Student: How can an antibody fit a site where leucine-rich helices sit beside a loop bearing both positive and negative charges? The target is a PadR family transcriptional regulator from Actinoplanes: MPEPTLLILTALSAQPLHGYGIVQSVLLLSGGEVKLRPGLLFGALDRLDQQGLIAVDREDEVGGRVRRYYRLSDRGAAVLAAQPRPRATVAVRPSLAGGAA

The starting Fv, with heavy chain (HC) and light chain (LC) each numbered sequentially, is: VH: QVQLVQSGAEVKKPGASVKVSCKASGYTFNTLNISWVRQAPGQGIEWMGWIIALVGLTNYAQKVQGRVTMTTDRSTSTAYMDLRSLRSDDTAVYYCARNLGGLSSDSDYYQAKQVWGQGTTVTVSS VL: DVVMTQSPLSLPVTLGQPASISCRSSQSLLEDDGDTDLNWFQQRPGQSPRRLIYKASNRASGVPDRFSGSGSGTDFTLKISRVEAEDVGFYYCMQTLGRTRTFGGGTKVEIK

Predicted complex (target, then binder):
């Protein structure tokens, strides 16, 4: 599985997130070693959506701007669960969680 | 506070392997993200790679690709760097470090604090 | 990989005087979010390296304000406004663009 895909799916496995929340979660999950630039992020999100691995969860309005939240689809969850990896609980600070802002 | 404690010095013959350990302590989240660098005598610092334990992702410098494996053991909070087919020019002090990248924007992210191990001297001689 | 070139390789300095170290990258380190992925490290004799500067110009916690970083794009400078005896050692720039890291060749700072 390509690197940004695995980290993005892992971030979304905890909760739906908007783009900035995904960037912060991936930065946390990588211990500060991976930062997704906007072009890379939205290109990856478009690809994952087309593949049916993620979907738009909701859109809301924050400060007059539409904010799009993504969620892990059932297919995306299955793909992530099939990955060989160490047992871990995703550790996400509340300020990074979508809808917790 | 976070500390990284490395295994002791090693003397190896060419063609052998070495496995350096890096034990993390003081961690409140069970994530182990470690970078490895080395420094040959009288030389500058050379980056070898990093591992993101949570998802098992690794990235290696091209010079050592194919000869290095980085792993973690979450039950012991220990990272490992295994370097195979040793040559005399692998003689160096090997360091593990947390958050080598410095991509976190502030010190308020308490797991983003940079921490270095004490170094492990590996000598490769015939 | 991004190539990092430091100059000078050796920098003899006089106590109390300013010092300047240059670093050049083979491609821009500027990200589209405005961050510049350039770090500076100090390694004192017999010690592990420590980060002085991150994102080209931000001092790491505990670093004296006589250290400053500047530059963007491909050209970067570390300055020490007034060199002290404890500043002896090696200095390295390091890029963090993408997934890899590359250190510059290093600059040895020593007292004349």
């Amino acid at each position: 599985m390509p690197e940004p895909t695995l980290l993005i799916l892992t971030a979304l496995s905890a909760q739906p997130l908007h783009g900035y929340g995904i960037v912060q979660s991936v930065l946390l999950l990588s211990g500060g070693e991976v930062k997704l630039r906007p072009g890379l992020l939205f290109g990856a999100l478009d690809r994952l959506d087309q593949q049916g691995l993620i979907a738009v969860d909701r859109e809301d309005e924050v400060g007059g701007r539409v904010r799009r939240y993504y969620r892990l689809s059932d297919r995306g969850a299955a793909v992530l669960a099939a990955q060989p990896r160490p047992r871990a609980t995703v550790a996400v600070r509340p300020s990074l969680a979508g809808g917790a802002a | 506070q976070v500390q990284l404690v490395q295994s002791g010095a090693e003397v190896k013959k060419p063609g052998a392997s070495v496995k350096v350990s890096c034990k993390a302590s003081g961690y409140t989240f069970n994530t182990l993200n470690i970078s490895w660098v080395r420094q040959a005598p009288g030389q500058g610092i050379e980056w070898m790679g990093w591992i993101i334990a949570l998802v098992g992702l690794t990235n290696y410098a091209q010079k050592v690709q194919g000869r290095v494996t980085m792993t973690t053991d979450r039950s012991t909070s220990t990272a490992y760097m295994d370097l195979r087919s040793l040559r005399s020019d692998d003689t160096a002090v090997y360091y593990c470090a947390r958050n080598l990248g410095g991509l976190s924007s502030d010190s308020d992210y308490y797991q983003a604090k940079q921490v270095w191990g004490q170094g492990t001297t590996v000598t490769v001689s015939s | 990989d991004v190539v990092m070139t430091q100059s000078p390789l050796s920098l003899p300095v006089t106590l109390g005087q300013p010092a300047s170290i240059s670093c050049r990258s083979s491609q821009s380190l500027l990200e589209d979010d405005g961050d510049t992925d350039l770090n500076w490290f100090q390694q004192r004799p017999g010690q592990s390296p420590r980060r002085l500067i991150y994102k080209a110009s931000n001092r790491a916690s505990g670093v004296p304000d006589r250290f400053s970083g500047s530059g963007s794009g491909t050209d970067f400078t570390l300055k020490i406004s007034r060199v002290e005896a404890e500043d002896v050692g090696f200095y390295y720039c390091m890029q963090t663009l993408g997934r890899t890291r590359t250190f510059g060749g290093g600059t040895k700072v020593e007292i004349k």

Tutor: It has to cover greasy surface while finding partners for any charges it buries. Every structure and outcome here is a model's prediction, plausible but untested by experiment. Each step makes one substitution in the parent, the best design so far.

Student: What does HC N99→D do?

Tutor: Predicted affinity falls sharply. In CDR-H3, N99 only grazes target G31, G32 and E33, and the aspartate variant has no reliable placement. A new negative charge beside E33 is probably repelled.

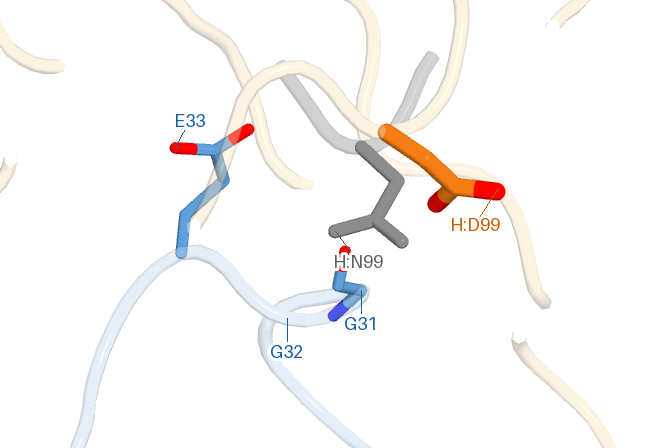
HC N99→D overlaid on the parent's pose near target G31, G32 and E33, with the old side chain gray, the new one orange and the target blue. In every panel, a dashed line is a polar contact in that particular model; only those that persist from model to model count as bonds in the text.

Student: And LC D35→Y, in CDR-L1?

Tutor: The modelled interaction gets much weaker. D35 forms a salt bridge with target K35, which neutral, bulky tyrosine cannot reproduce. That loss may be why the complex no longer settles into a clear arrangement.

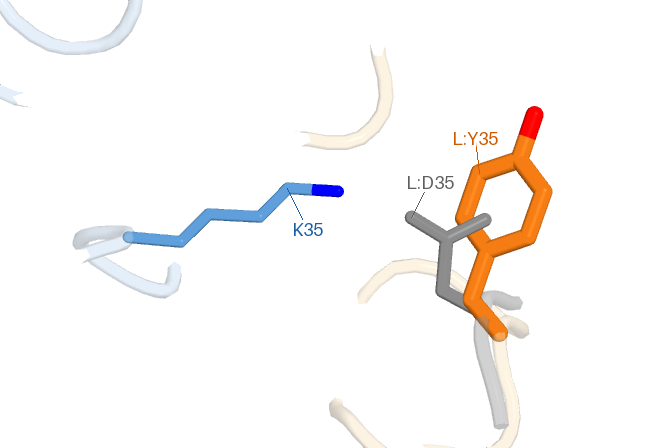
LC D35→Y overlaid on the parent's pose, with target K35.

Student: What about HC I52→F?

Tutor: The predicted effect is strongly negative. I52, in CDR-H2, rests against target S30, whereas the phenylalanine variant cannot be positioned with confidence. The ring may not fit the space that isoleucine fills.

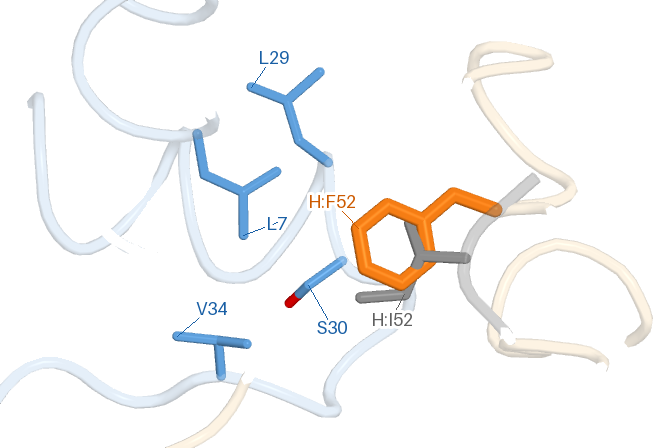
HC I52→F with target L7, L29, S30 and V34.

Student: How does HC L100→A fare?

Tutor: Predicted affinity decreases greatly. L100 hydrogen-bonds to target E33 through its backbone, which alanine also has, yet the variant's placement is uncertain. The contact alone doesn't explain this; perhaps the leucine side chain braces CDR-H3.

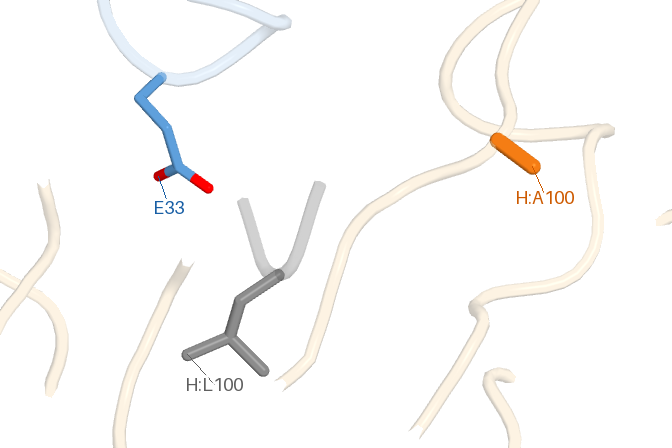
HC L100→A overlaid on the parent's pose, with target E33.

Student: Back at position 52, what does HC I52→V give?

Tutor: A weaker modelled interaction, though the drop is smaller than with phenylalanine. Again no trustworthy pose replaces the one with I52 against target S30. Since both a larger and a smaller hydrophobic residue lose ground, isoleucine's size and shape seem to matter.

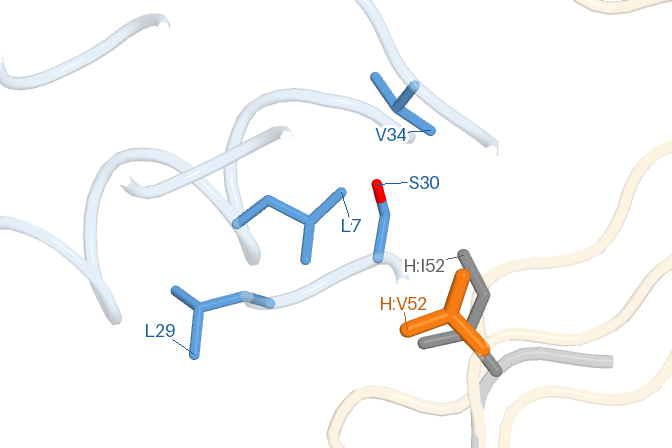
HC I52→V with target L7, L29, S30 and V34.

Student: What happens with HC S104→G?

Tutor: Predicted affinity rises, and this becomes the parent. Serine only brushes target L27; glycine brushes L27 and G32. As the pose shifts, neighbouring HC L103 gains a backbone-to-backbone hydrogen bond with target G32, and LC D32 bonds to the backbone of target G39. Glycine's flexibility plausibly lets CDR-H3 lie better against the target loop.

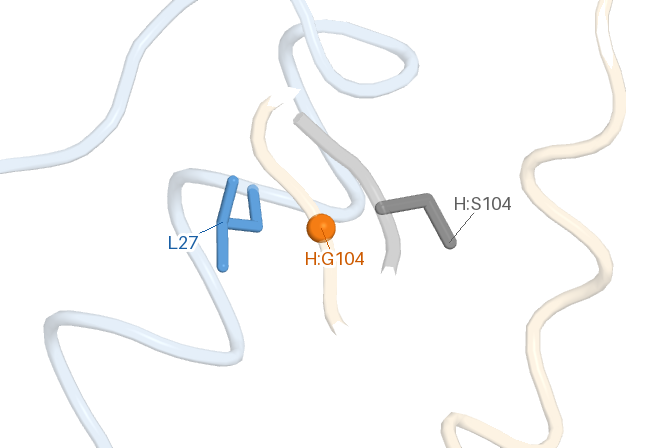
HC S104→G with target L27.

Student: And next door, HC L103→K?

Tutor: The modelled interaction weakens drastically. Besides its bond to target G32, L103 lies against E33, V34 and K35. With lysine, no convincing complex emerges. It probably gives up that snug hydrophobic fit while bringing a positive charge close to target K35.

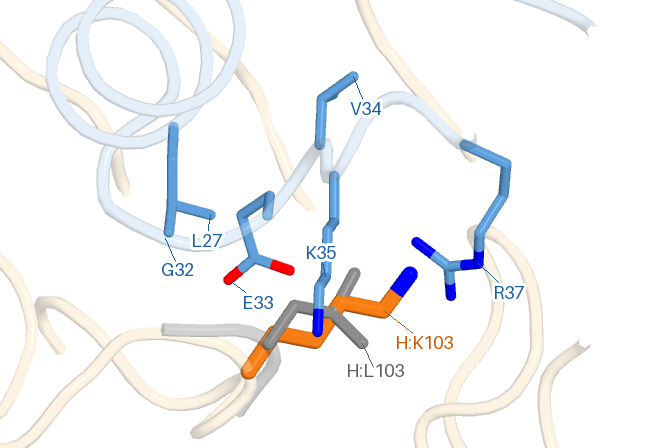
HC L103→K with target L27, G32, E33, V34, K35 and R37.

Student: What does LC T100→P do in CDR-L3?

Tutor: The predicted effect is positive, so proline is carried forward. Neither residue keeps a contact with the target. Elsewhere, LC L97 gains a backbone hydrogen bond to target R37, while LC D32 lets go of target G39 and LC D33 loses its contacts with target R37 and P38. That exchange doesn't obviously explain the gain, though proline may stiffen CDR-L3 in a useful shape.

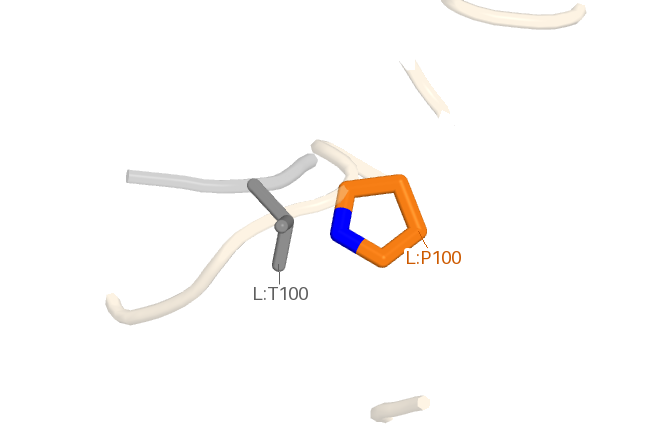
LC T100→P, with no target residue near enough to draw.

Student: How about LC E31→D?

Tutor: Predicted affinity decreases. The CDR-L1 glutamate pairs with target R37, whereas the shorter aspartate pairs with target K35. LC D32 takes over a salt bridge to R37, but the bond from LC L97 disappears. The charge is unchanged, so reach appears to matter.

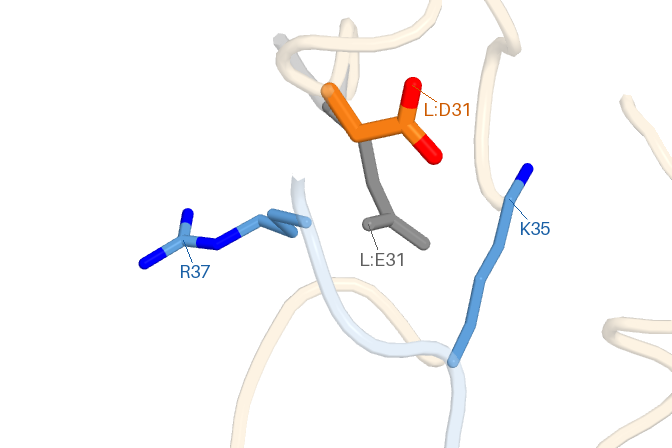
LC E31→D with target K35 and R37.

Student: And LC L97→Q?

Tutor: The modelled interaction gets stronger, giving a new parent. Leucine's backbone bond to target R37 goes, and glutamine makes no lasting contact. However, the pose shifts: HC L54 settles against target L29, LC D32 regains target G39, and LC D33 restores its salt bridge to R37. The benefit seems indirect, arising from how the other loops sit.

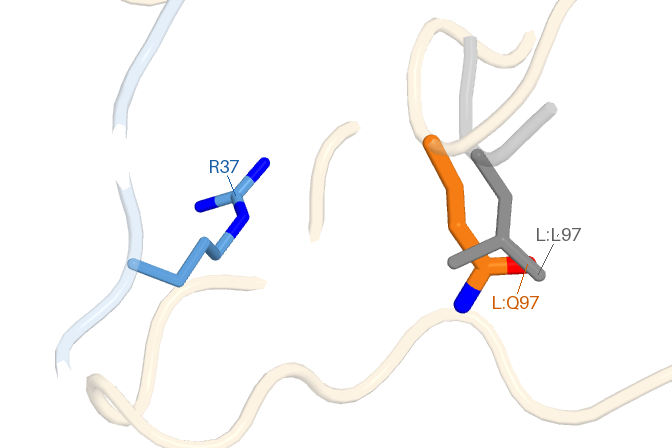
LC L97→Q with target R37.

Student: What comes of LC D33→Y?

Tutor: A steep fall in predicted affinity. Aspartate forms salt bridges with target K35 and R37 and touches P38. Tyrosine lies against target Y20, V23, K35, L36 and P38 and bonds to the L36 backbone, but the pose moves. HC L100 and L103 lose their hydrogen bonds to target E33 and G32, and HC L54 leaves target L29. The new contacts, including those of HC L103 with target L27 and L28, apparently cannot repay these losses.

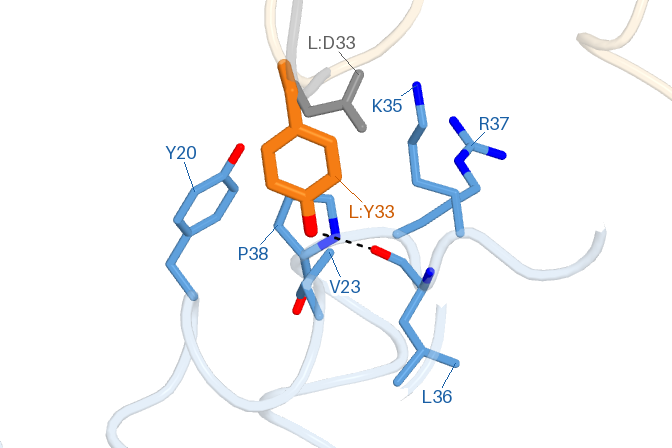
LC D33→Y with target Y20, V23, K35, L36, R37 and P38.

Student: What about HC Y110→L, in CDR-H3?

Tutor: Predicted affinity holds about level, so the parent stays. Tyrosine rests on target L27; in a shifted pose, leucine rests on L28, and HC L103 adds packing against target G32. One hydrophobic contact seems to substitute for another.

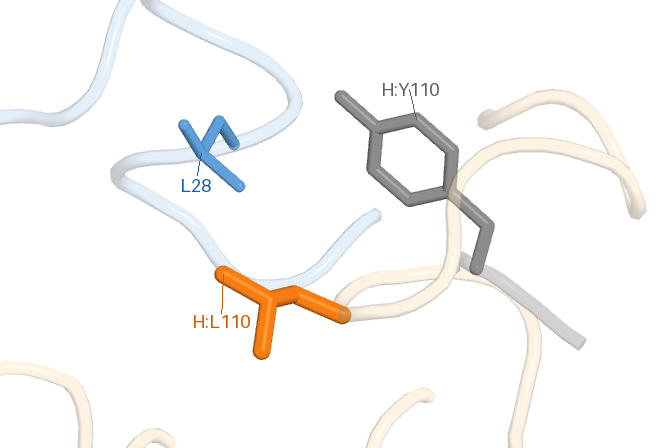
HC Y110→L with target L28, the parent overlaid on the new pose.

Student: And HC W50→N?

Tutor: The modelled interaction barely changes, and tryptophan is kept. Its ring covers target E33 and V34, while asparagine hardly reaches E33. HC N59 gains a hydrogen bond to target E3, which may offset the lost packing.

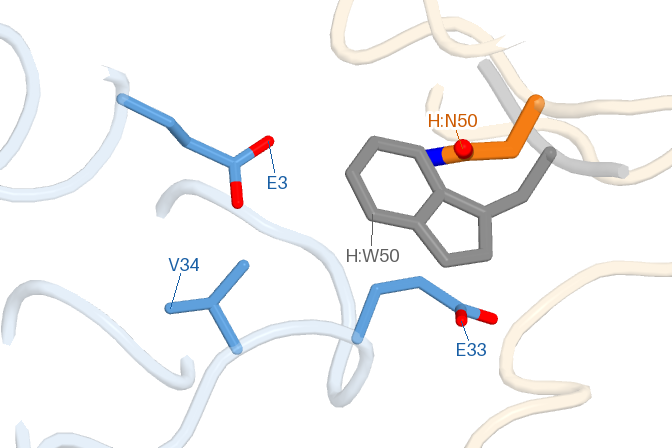
HC W50→N with target E3, E33 and V34.

Student: What does HC Y27→N do in CDR-H1?

Tutor: The predicted effect is roughly neutral, leaving the parent in place. Neither residue engages the target steadily. HC F29 picks up target L28 as HC L54 loses target L29, which looks like an even trade.

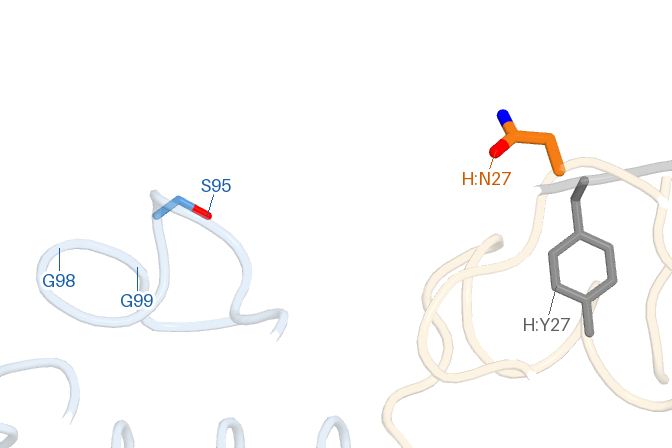
HC Y27→N with target S95, G98 and G99.

Student: Returning to HC position 100, how does L100→K fare?

Tutor: Predicted affinity falls a long way. The antibody adopts a different pose, in which lysine merely skims target L28 and the backbone bond to target E33 is gone. Together with the alanine result, this suggests that leucine's hydrophobic bulk holds that backbone in position.

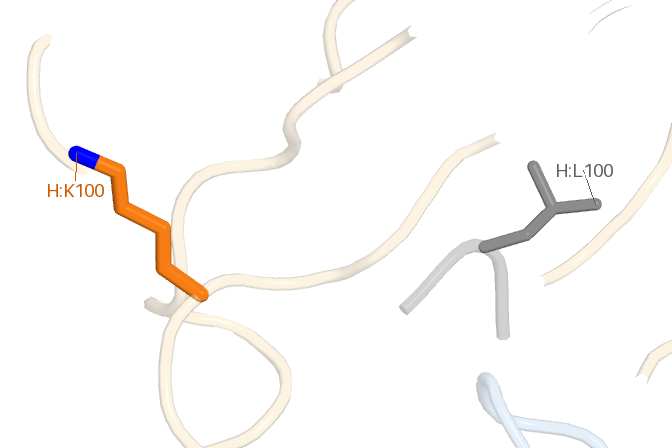
HC L100→K, the parent overlaid on the new pose, with no target residue near enough to draw.

Student: And LC R99→L?

Tutor: The modelled interaction gets weaker. This CDR-L3 arginine forms a salt bridge with target E3, which leucine scarcely touches. The pose shifts and LC D33 comes off target P38. Losing the charge pair is the likely cause.

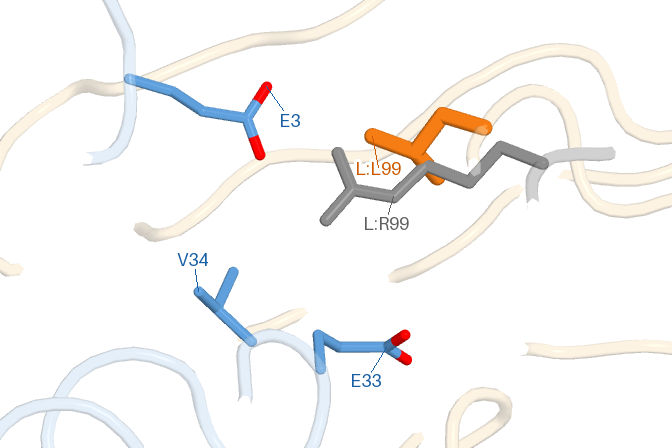
LC R99→L with target E3, E33 and V34.

Student: What happens with LC D37→Y?

Tutor: The predicted effect is heavily negative. The CDR-L1 aspartate's salt bridge to target R37 gives way to a hydrogen bond from tyrosine to target K35. In the shifted pose, LC D33 also loses R37, HC L103 loses its bond to target G32, and HC W50 moves from target E33 to E3. A neutral ring seems to unsettle the charge network and the contacts beyond it.

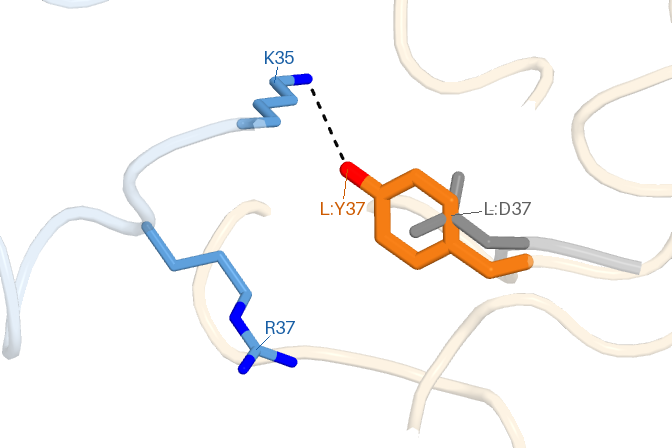
LC D37→Y with target K35 and R37.

Student: How about HC G56→Y, in CDR-H2?

Tutor: Predicted affinity is essentially unchanged, so glycine stays. It only just reaches target R85, whereas tyrosine leans against that arginine. There appears to be room for a ring, but the added contact brings no clear benefit.

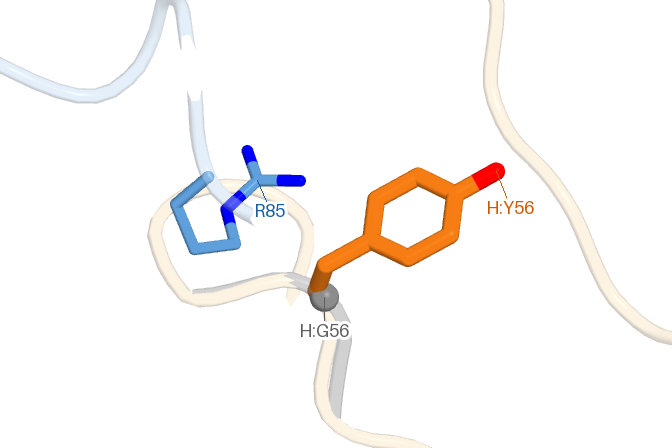
HC G56→Y with target R85.

Student: Which design comes out best overall?

Tutor: The one carrying HC S104→G with LC L97→Q/T100→P. Its predicted affinity is far above the starting design's, although confidence in the modelled interface is only moderate. Its sequences are: VH: QVQLVQSGAEVKKPGASVKVSCKASGYTFNTLNISWVRQAPGQGIEWMGWIIALVGLTNYAQKVQGRVTMTTDRSTSTAYMDLRSLRSDDTAVYYCARNLGGLGSDSDYYQAKQVWGQGTTVTVSS VL: DVVMTQSPLSLPVTLGQPASISCRSSQSLLEDDGDTDLNWFQQRPGQSPRRLIYKASNRASGVPDRFSGSGSGTDFTLKISRVEAEDVGFYYCMQTQGRPRTFGGGTKVEIK

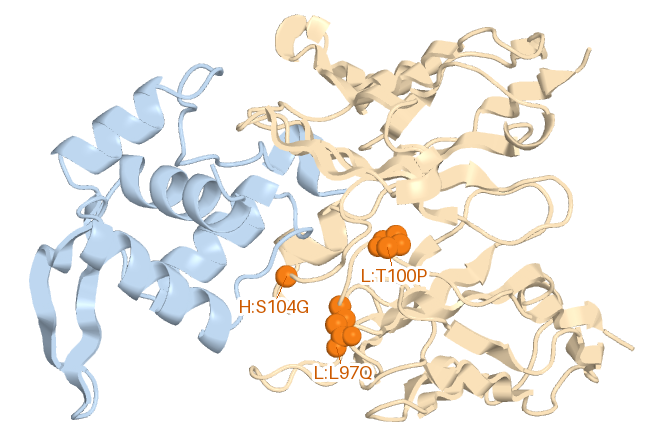
The whole final complex, with the target pale blue, the antibody pale orange and the side chains that differ from the start as orange spheres.

Student: So what does this target want from a binder?

Tutor: The predictions favor complementary charges around a closely fitted core. Target K35 and R37 want the CDR-L1 acids: glutamate at LC 31 and aspartate at LC 33, 35 and 37. Target E3 favors arginine at LC 99. Target E33 is held by LC R101, HC S35 and the backbone of HC L100 and G101. Leucine is preferred at HC 100 and 103, and isoleucine at HC 52, against target S30.

The modelled gains come from positions with little direct contact, HC G104, LC Q97 and LC P100, probably through loop shape and seating. HC 27, 50, 56 and 110 tolerate the substitutions tried. The predictions argue against replacing the CDR-L1 aspartates with tyrosine, placing an acid at HC 99 beside target E33, putting lysine at HC 100 or 103, or resizing the side chains at HC 52 and 100.